Scientist: The target is the SufBD protein from Eubacteriales: MEISSYIACLTGKDAKAACALTEQIAAESRDSGHWAPHLADFAALLQHKNSLVRNRGIYILAANAKWAGQEEFGILMDEFLRHITDEKPITARQCIQALPEIAAAQPGLVPRIRKMLEHADLTGYRDSMRPLLLKDIAAVLEQLP

The starting antibody Fv is: VH: QVQLQESGPGLVKPSETLSLTCTVSGFSLKNRILHWVRQAPGKGLEWLGVIFSNGEAFYNTPFTSRLTISVDTSKNQFSLKLSSVTAADTAVYYCARTESQIIQHWGQGTLVTVSS VL: EIVLTQSPDFQSVTPKEKVTITCRASQSVGKELHWYQQKPDQSPKLLIKHVSQSVSGIPSRFSGSGSGTDFTLTINSLEAEDAATYYCQQDAGAPPTFGQGTKLEIK

Folding the sequences together gives this model.
Amino acid sequence: MEISSYIACLTGKDAKAACALTEQIAAESRDSGHWAPHLADFAALLQHKNSLVRNRGIYILAANAKWAGQEEFGILMDEFLRHITDEKPITARQCIQALPEIAAAQPGLVPRIRKMLEHADLTGYRDSMRPLLLKDIAAVLEQLP
Amino acid sequence: QVQLQESGPGLVKPSETLSLTCTVSGFSLKNRILHWVRQAPGKGLEWLGVIFSNGEAFYNTPFTSRLTISVDTSKNQFSLKLSSVTAADTAVYYCARTESQIIQHWGQGTLVTVSS
Amino acid sequence: EIVLTQSPDFQSVTPKEKVTITCRASQSVGKELHWYQQKPDQSPKLLIKHVSQSVSGIPSRFSGSGSGTDFTLTINSLEAEDAATYYCQQDAGAPPTFGQGTKLEIK
């Protein structure tokens, strides 16, 4: 099955199937680099208008950080780290919460991750969400080497 | 060793401002989150507010007009001010900090009595 | 605001018995549910984090379970030193909130 069929599922109307496929890819990525050749395709999900699709991209990229070359993954992180302040606060939280796994797999990214978290502009979020994002950022900063 | 110590007057007159300090020792305040929680005699725990290391504070809804929480990182001190107090504000006041983003380390608490 | 309701409010218990305390949330809190113990004239002490995760220095007789809106703290063989008030606490939403407390006394 070609990667385009997987991307079509992940971006498709059937959210249950897309969620199941996301979990399958992430689970397979725990023990195998099978999906790592396709990380650019998964990174394209981060630009999708639907935040659920962006979440799926975040999960898959984080699960594959350990299989990616440092230079290649660093390039993908330019777009990934923008989602620390994603327009949807739930997606921003998921992006921030994914960063410890990425930092463990790619220690060379720790200075970039720390800088982005320390300078994140959260003023656009509601008072009901901003303290939750601040909590998540503090948690990640505690975990970074 | 984490050490948190609340201090302030034990007695405050009605309509005045309750002012407390939490002094922190044994660790850096960078990236630390501090909460204030109170407990009226014989009652449960009531969350008052939180302050993040960037100085931004968030308050429980009933207190938004009366409560100010601040930090002075150069002095390792956090402050709480509660204005226009009544007898209902009589309580033990705790400062507490997080570990792994969960409230874990509590001061001993300080009793503040609001009485004329 | 997420309201946490504990049950029972009070329980008189015998040493070595199994004790359960429940906490119900007015909406889902995911795994952001924690348990505290408070002995008379003492500060609260964290017992269980994230529903069921152990905390260093806490006896293994304390365990937690549940999901979503329904959570349980279990003391599997009560000791006299466990006489205290127990609170659940959530930080899934802002503001964080505590349950009203469950007081355990020894018979």

Where is the site?

Colleague: On a helical stretch from target Arg130 to Glu142, numbering each chain sequentially. Heavy-chain loops cover its hydrophobic residues, while light-chain Glu32 and Asp91 pair with target Lys135. All structures and outcomes here are computed predictions, not measurements.

Scientist: What does heavy-chain R32W+F52L do?

Colleague: Predicted binding is far weaker than for the starting design, our reference. Arg32 formed a salt bridge with target Glu142, and Phe52 lay against target Pro131 and Leu134. A charge and a ring disappear from those positions, but no reliable pose shows which matters.

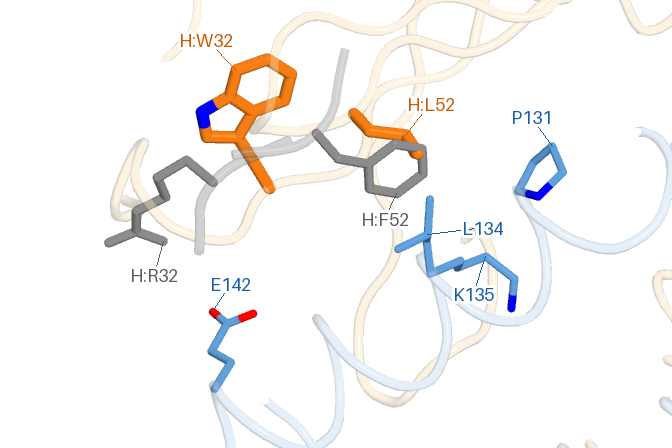
Heavy-chain R32W+F52L near target Pro131, Leu134 and Glu142, with old side chains gray, new ones orange and target residues blue. In every panel, a dashed line is a polar contact in that particular model; a bond that most other predictions lack is treated as absent in the text.

Scientist: And heavy-chain N31M+F58L+S100R?

Colleague: It ranks far lower and cannot be placed confidently. Asn31 touched target Leu141, Phe58 covered target Arg130, Pro131 and Leu134, and Ser100 made a backbone hydrogen bond to target Glu142. Disturbing any of these could be responsible.

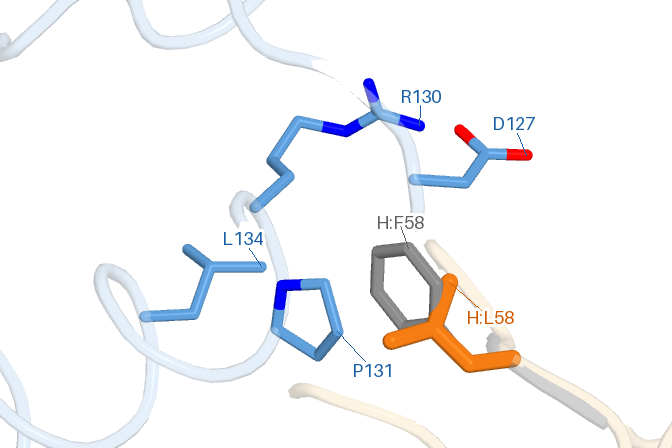
Heavy-chain F58L, overlaid on the reference pose, near target Arg130, Pro131 and Leu134.

Scientist: Heavy-chain N54Y+Q101M?

Colleague: Predicted affinity is much lower, and the pose is uncertain. Asn54 only grazed target Leu134, but Gln101 contacted target Lys135, Ala138 and Ala139 and hydrogen-bonded to Glu142. Methionine's side chain cannot donate that bond, which may contribute.

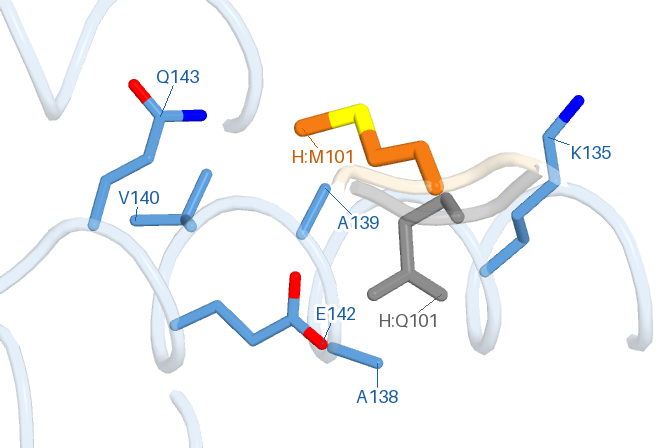
Heavy-chain Q101M, overlaid on the reference pose, near target Lys135, Ala139 and Glu142.

Scientist: What about light-chain A92W+G93K?

Colleague: That variant is a far poorer predicted binder, without a dependable pose. Both small residues brushed target Leu132, so bulky replacements together may crowd this edge.

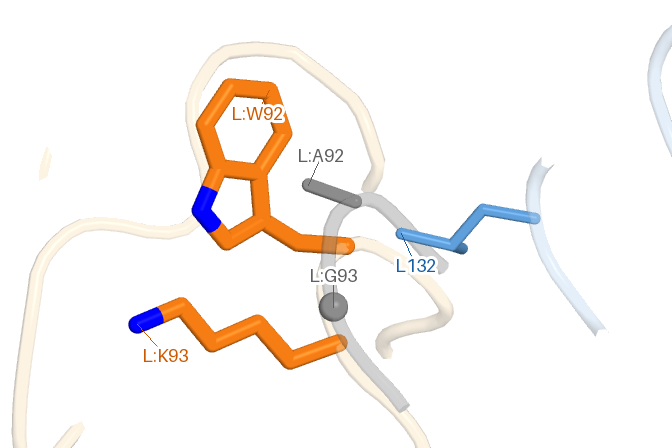
Light-chain A92W+G93K beside target Leu132.

Scientist: Heavy-chain N31H + light-chain P96I?

Colleague: It ranks higher and becomes the reference. His31 keeps the contact with target Leu141, and Ile96 reaches target Leu132, where proline had no lasting contact. The pose shifts, pairing heavy-chain Arg97 with target Glu142 as heavy-chain Ser100 loses its bond there. Added hydrophobic packing plausibly helps, though neither mutation is tested alone.

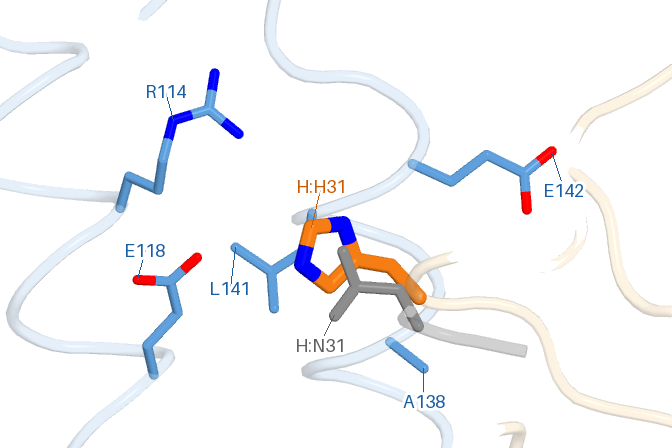
Heavy-chain N31H near target Glu118, Leu141 and Glu142.

Scientist: How does heavy-chain F58T + light-chain A94Y fare?

Colleague: Predicted binding is much weaker, with no trustworthy pose. Threonine probably cannot replace Phe58's broad packing surface, and tyrosine may disturb Ala94's backbone hydrogen bond with target Ser128.

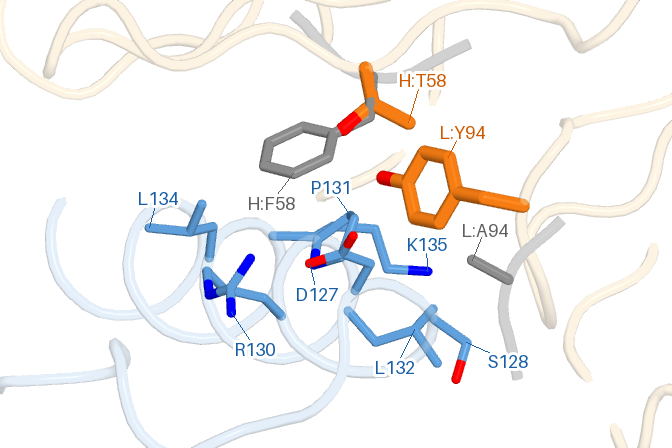
Heavy-chain F58T and light-chain A94Y near target Ser128, Arg130 and Pro131.

Scientist: Light-chain A92S+G93R?

Colleague: It ranks about the same, so the reference stays. Both positions still only skim target Met129 and Leu132. Light-chain position 93 can evidently accommodate a long, charged side chain.

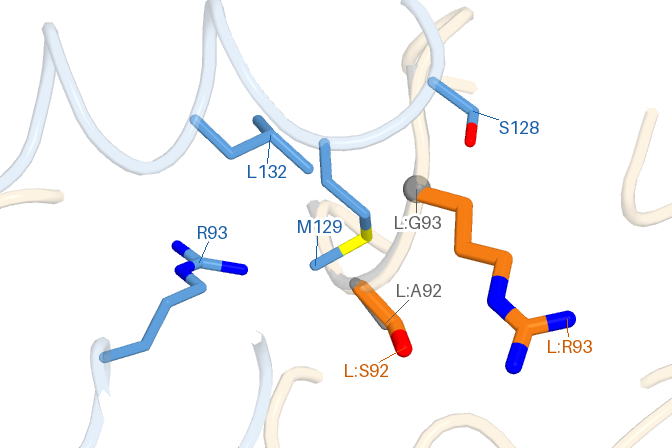
Light-chain A92S+G93R near target Ser128, Met129 and Leu132.

Scientist: Heavy-chain F58V + light-chain A92F+G93V?

Colleague: Predicted affinity is far lower, and the placement is unreliable. The variant removes the ring covering target Pro131 and Leu134 while enlarging two peripheral residues. Lost packing and crowding are both possible.

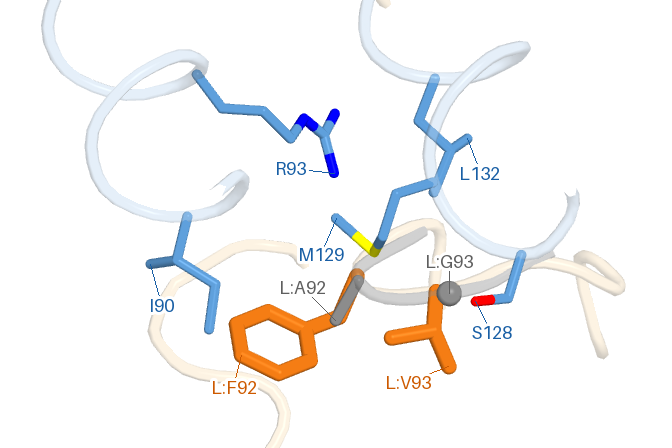
Light-chain A92F+G93V near target Arg93, Met129 and Leu132.

Scientist: What happens with heavy-chain H31N+I33L+Q101E?

Colleague: It is a poorer predicted binder. Position 31 loses target Leu141, while Leu33 still meets target Lys135. Glu101 keeps the backbone bond to that lysine but trades target Ala139 for Asp136, where like charges may repel.

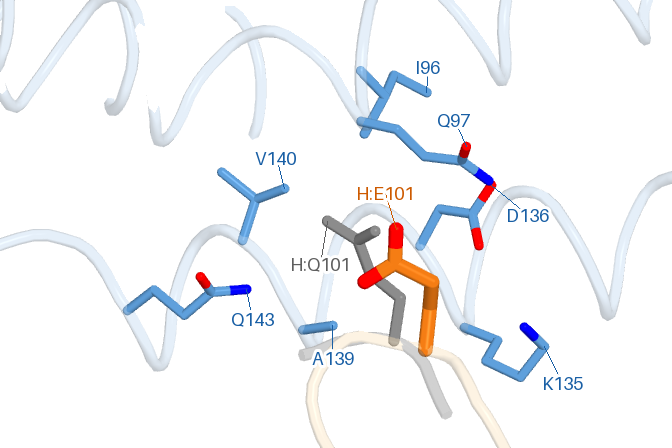
Heavy-chain Q101E near target Gln97, Lys135 and Asp136.

Scientist: And light-chain D91L+A94Y?

Colleague: Predicted binding is essentially unchanged, and neither mutation is kept. Leu91 gives up salt bridges to target Arg93 and Lys135 but still rests against the lysine. In a shifted pose, Tyr94 contacts target Pro131 and Leu132 instead of Ser128. New packing may offset the lost polar bonds.

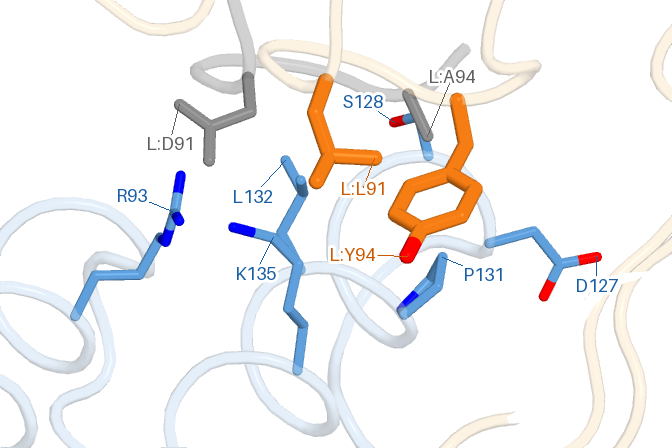
Light-chain D91L+A94Y near target Pro131, Leu132 and Lys135.

Scientist: Heavy-chain E99S + light-chain P95I?

Colleague: Predicted affinity is higher, making this the reference. Neither original residue contacted the target steadily, and now only Ser99 grazes target Glu142. The pose shifts, and that glutamate regains its bond to heavy-chain Ser100 while losing heavy-chain Arg97. Removing a nearby negative charge may help, although replacing proline could also reshape the light-chain loop.

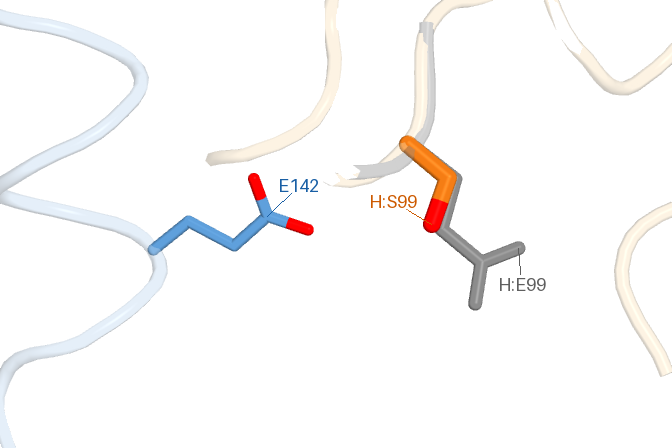
Heavy-chain E99S near target Glu142, with the old binder overlaid on the new pose.

Scientist: Heavy-chain H31N + light-chain A94M?

Colleague: This ranks far lower. His31 was only brushing target Glu142, whereas Asn31 sits against target Leu141. Met94 retains target Pro131 but loses Ser128. These modest differences do not explain so large a drop.

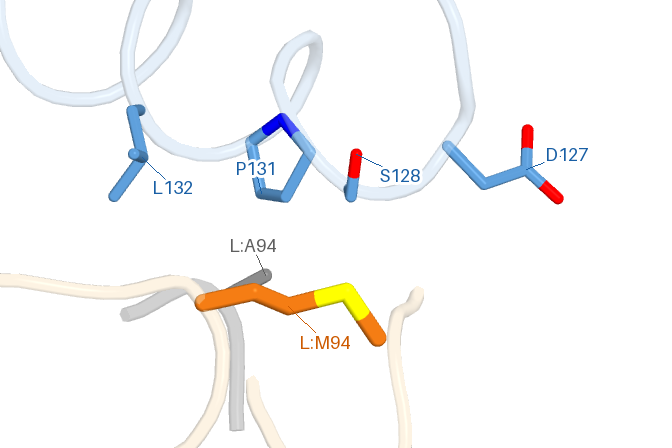
Light-chain A94M near target Ser128 and Pro131.

Scientist: How about heavy-chain F58Y+S100N?

Colleague: Predicted binding is weaker. Asn100 preserves the backbone bond to target Glu142. Tyr58 still covers target Pro131 and Leu134, but hydrogen-bonds to Arg130 instead of packing against it, and heavy-chain Glu56 also loses its packing there. The new bond may not repay those losses.

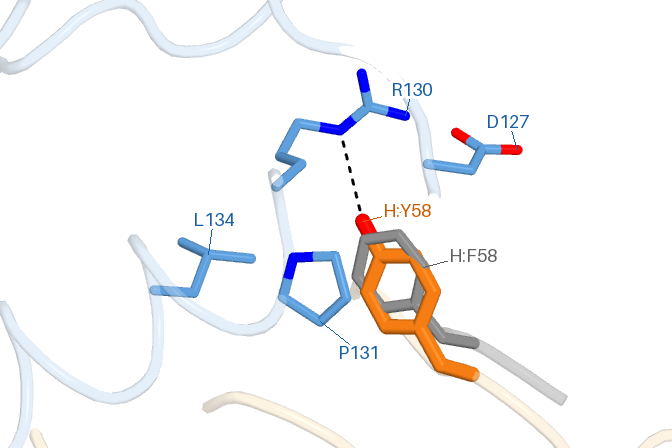
Heavy-chain F58Y near target Arg130, Pro131 and Leu134.

Scientist: Heavy-chain F52N+Q101Y?

Colleague: It is a much poorer predicted binder, and its pose is unresolved. Phe52 covered target Pro131, Leu134 and Lys135, which small, polar asparagine is unlikely to match. Tyrosine may also be too large where Gln101 met target Lys135 and Ala139.

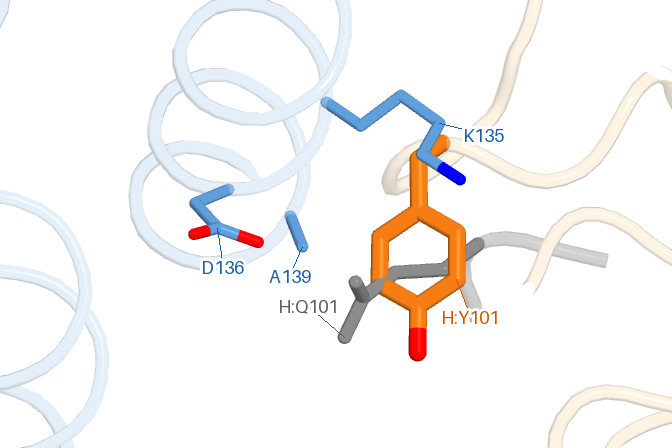
Heavy-chain Q101Y near target Lys135, Asp136 and Ala139.

Scientist: Heavy-chain R32K+I102A + light-chain G93S?

Colleague: Predicted binding is stronger, and all three are kept. Neither heavy-chain position has a stable target contact before or after, and Ser93, like glycine, just skims target Leu132. The benefit seems indirect: heavy-chain His31 gains a hydrogen bond to target Glu118, and light-chain Glu32 a salt bridge to target Lys135, though heavy-chain Phe52 and Gln101 stop packing against that lysine.

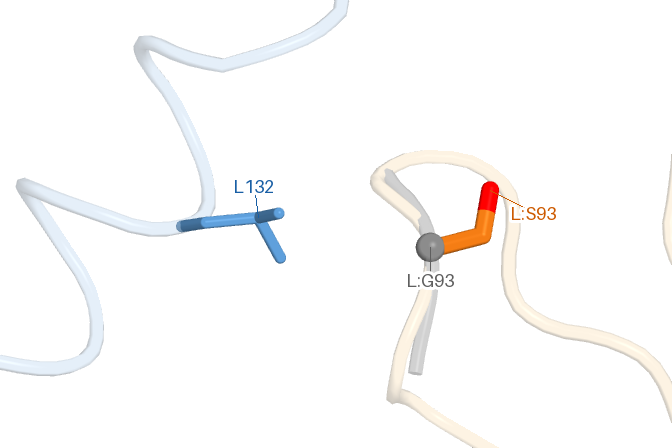
Light-chain G93S beside target Leu132.

Scientist: Which design is best overall?

Colleague: That variant, which ranks far higher than the start and has a confidently predicted interface. It carries heavy-chain N31H+R32K+E99S+I102A and light-chain G93S+P95I+P96I: VH: QVQLQESGPGLVKPSETLSLTCTVSGFSLKHKILHWVRQAPGKGLEWLGVIFSNGEAFYNTPFTSRLTISVDTSKNQFSLKLSSVTAADTAVYYCARTSSQAIQHWGQGTLVTVSS VL: EIVLTQSPDFQSVTPKEKVTITCRASQSVGKELHWYQQKPDQSPKLLIKHVSQSVSGIPSRFSGSGSGTDFTLTINSLEAEDAATYYCQQDASAIITFGQGTKLEIK

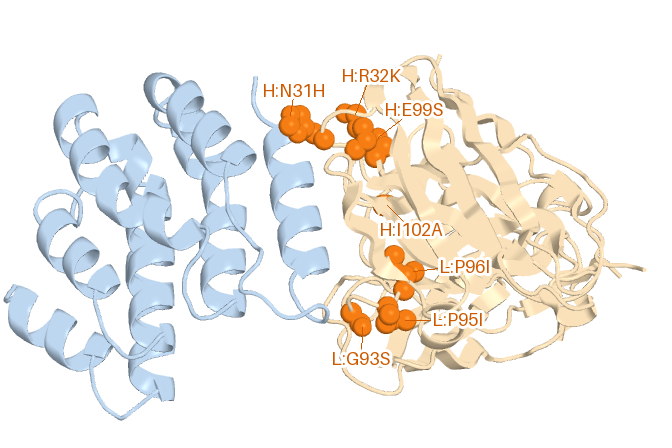
The final complex, with the target pale blue, the binder pale orange and mutated side chains as orange spheres.

Scientist: So what does this target want?

Colleague: The predictions favor a hydrophobic center bordered by complementary charges. Heavy-chain Phe52 and Phe58 cover target Pro131 and Leu134, with heavy-chain Ile33 against target Lys135 and Ala138. Acidic heavy-chain Glu56 pairs with target Arg130, and light-chain Glu32 and Asp91 with target Lys135, though Asp91 is replaceable in one combination. Heavy-chain His31, Ser100 and Gln101 meet target Glu118, Glu142 and Ala139 respectively, and small light-chain Ala94 fits against target Ser128 and Pro131.

They disfavor variants that replace either phenylalanine, His31 or Gln101 in the heavy chain, or put a large ring at light-chain position 92. Since the mutations always come in groups, each single-position preference remains an inference.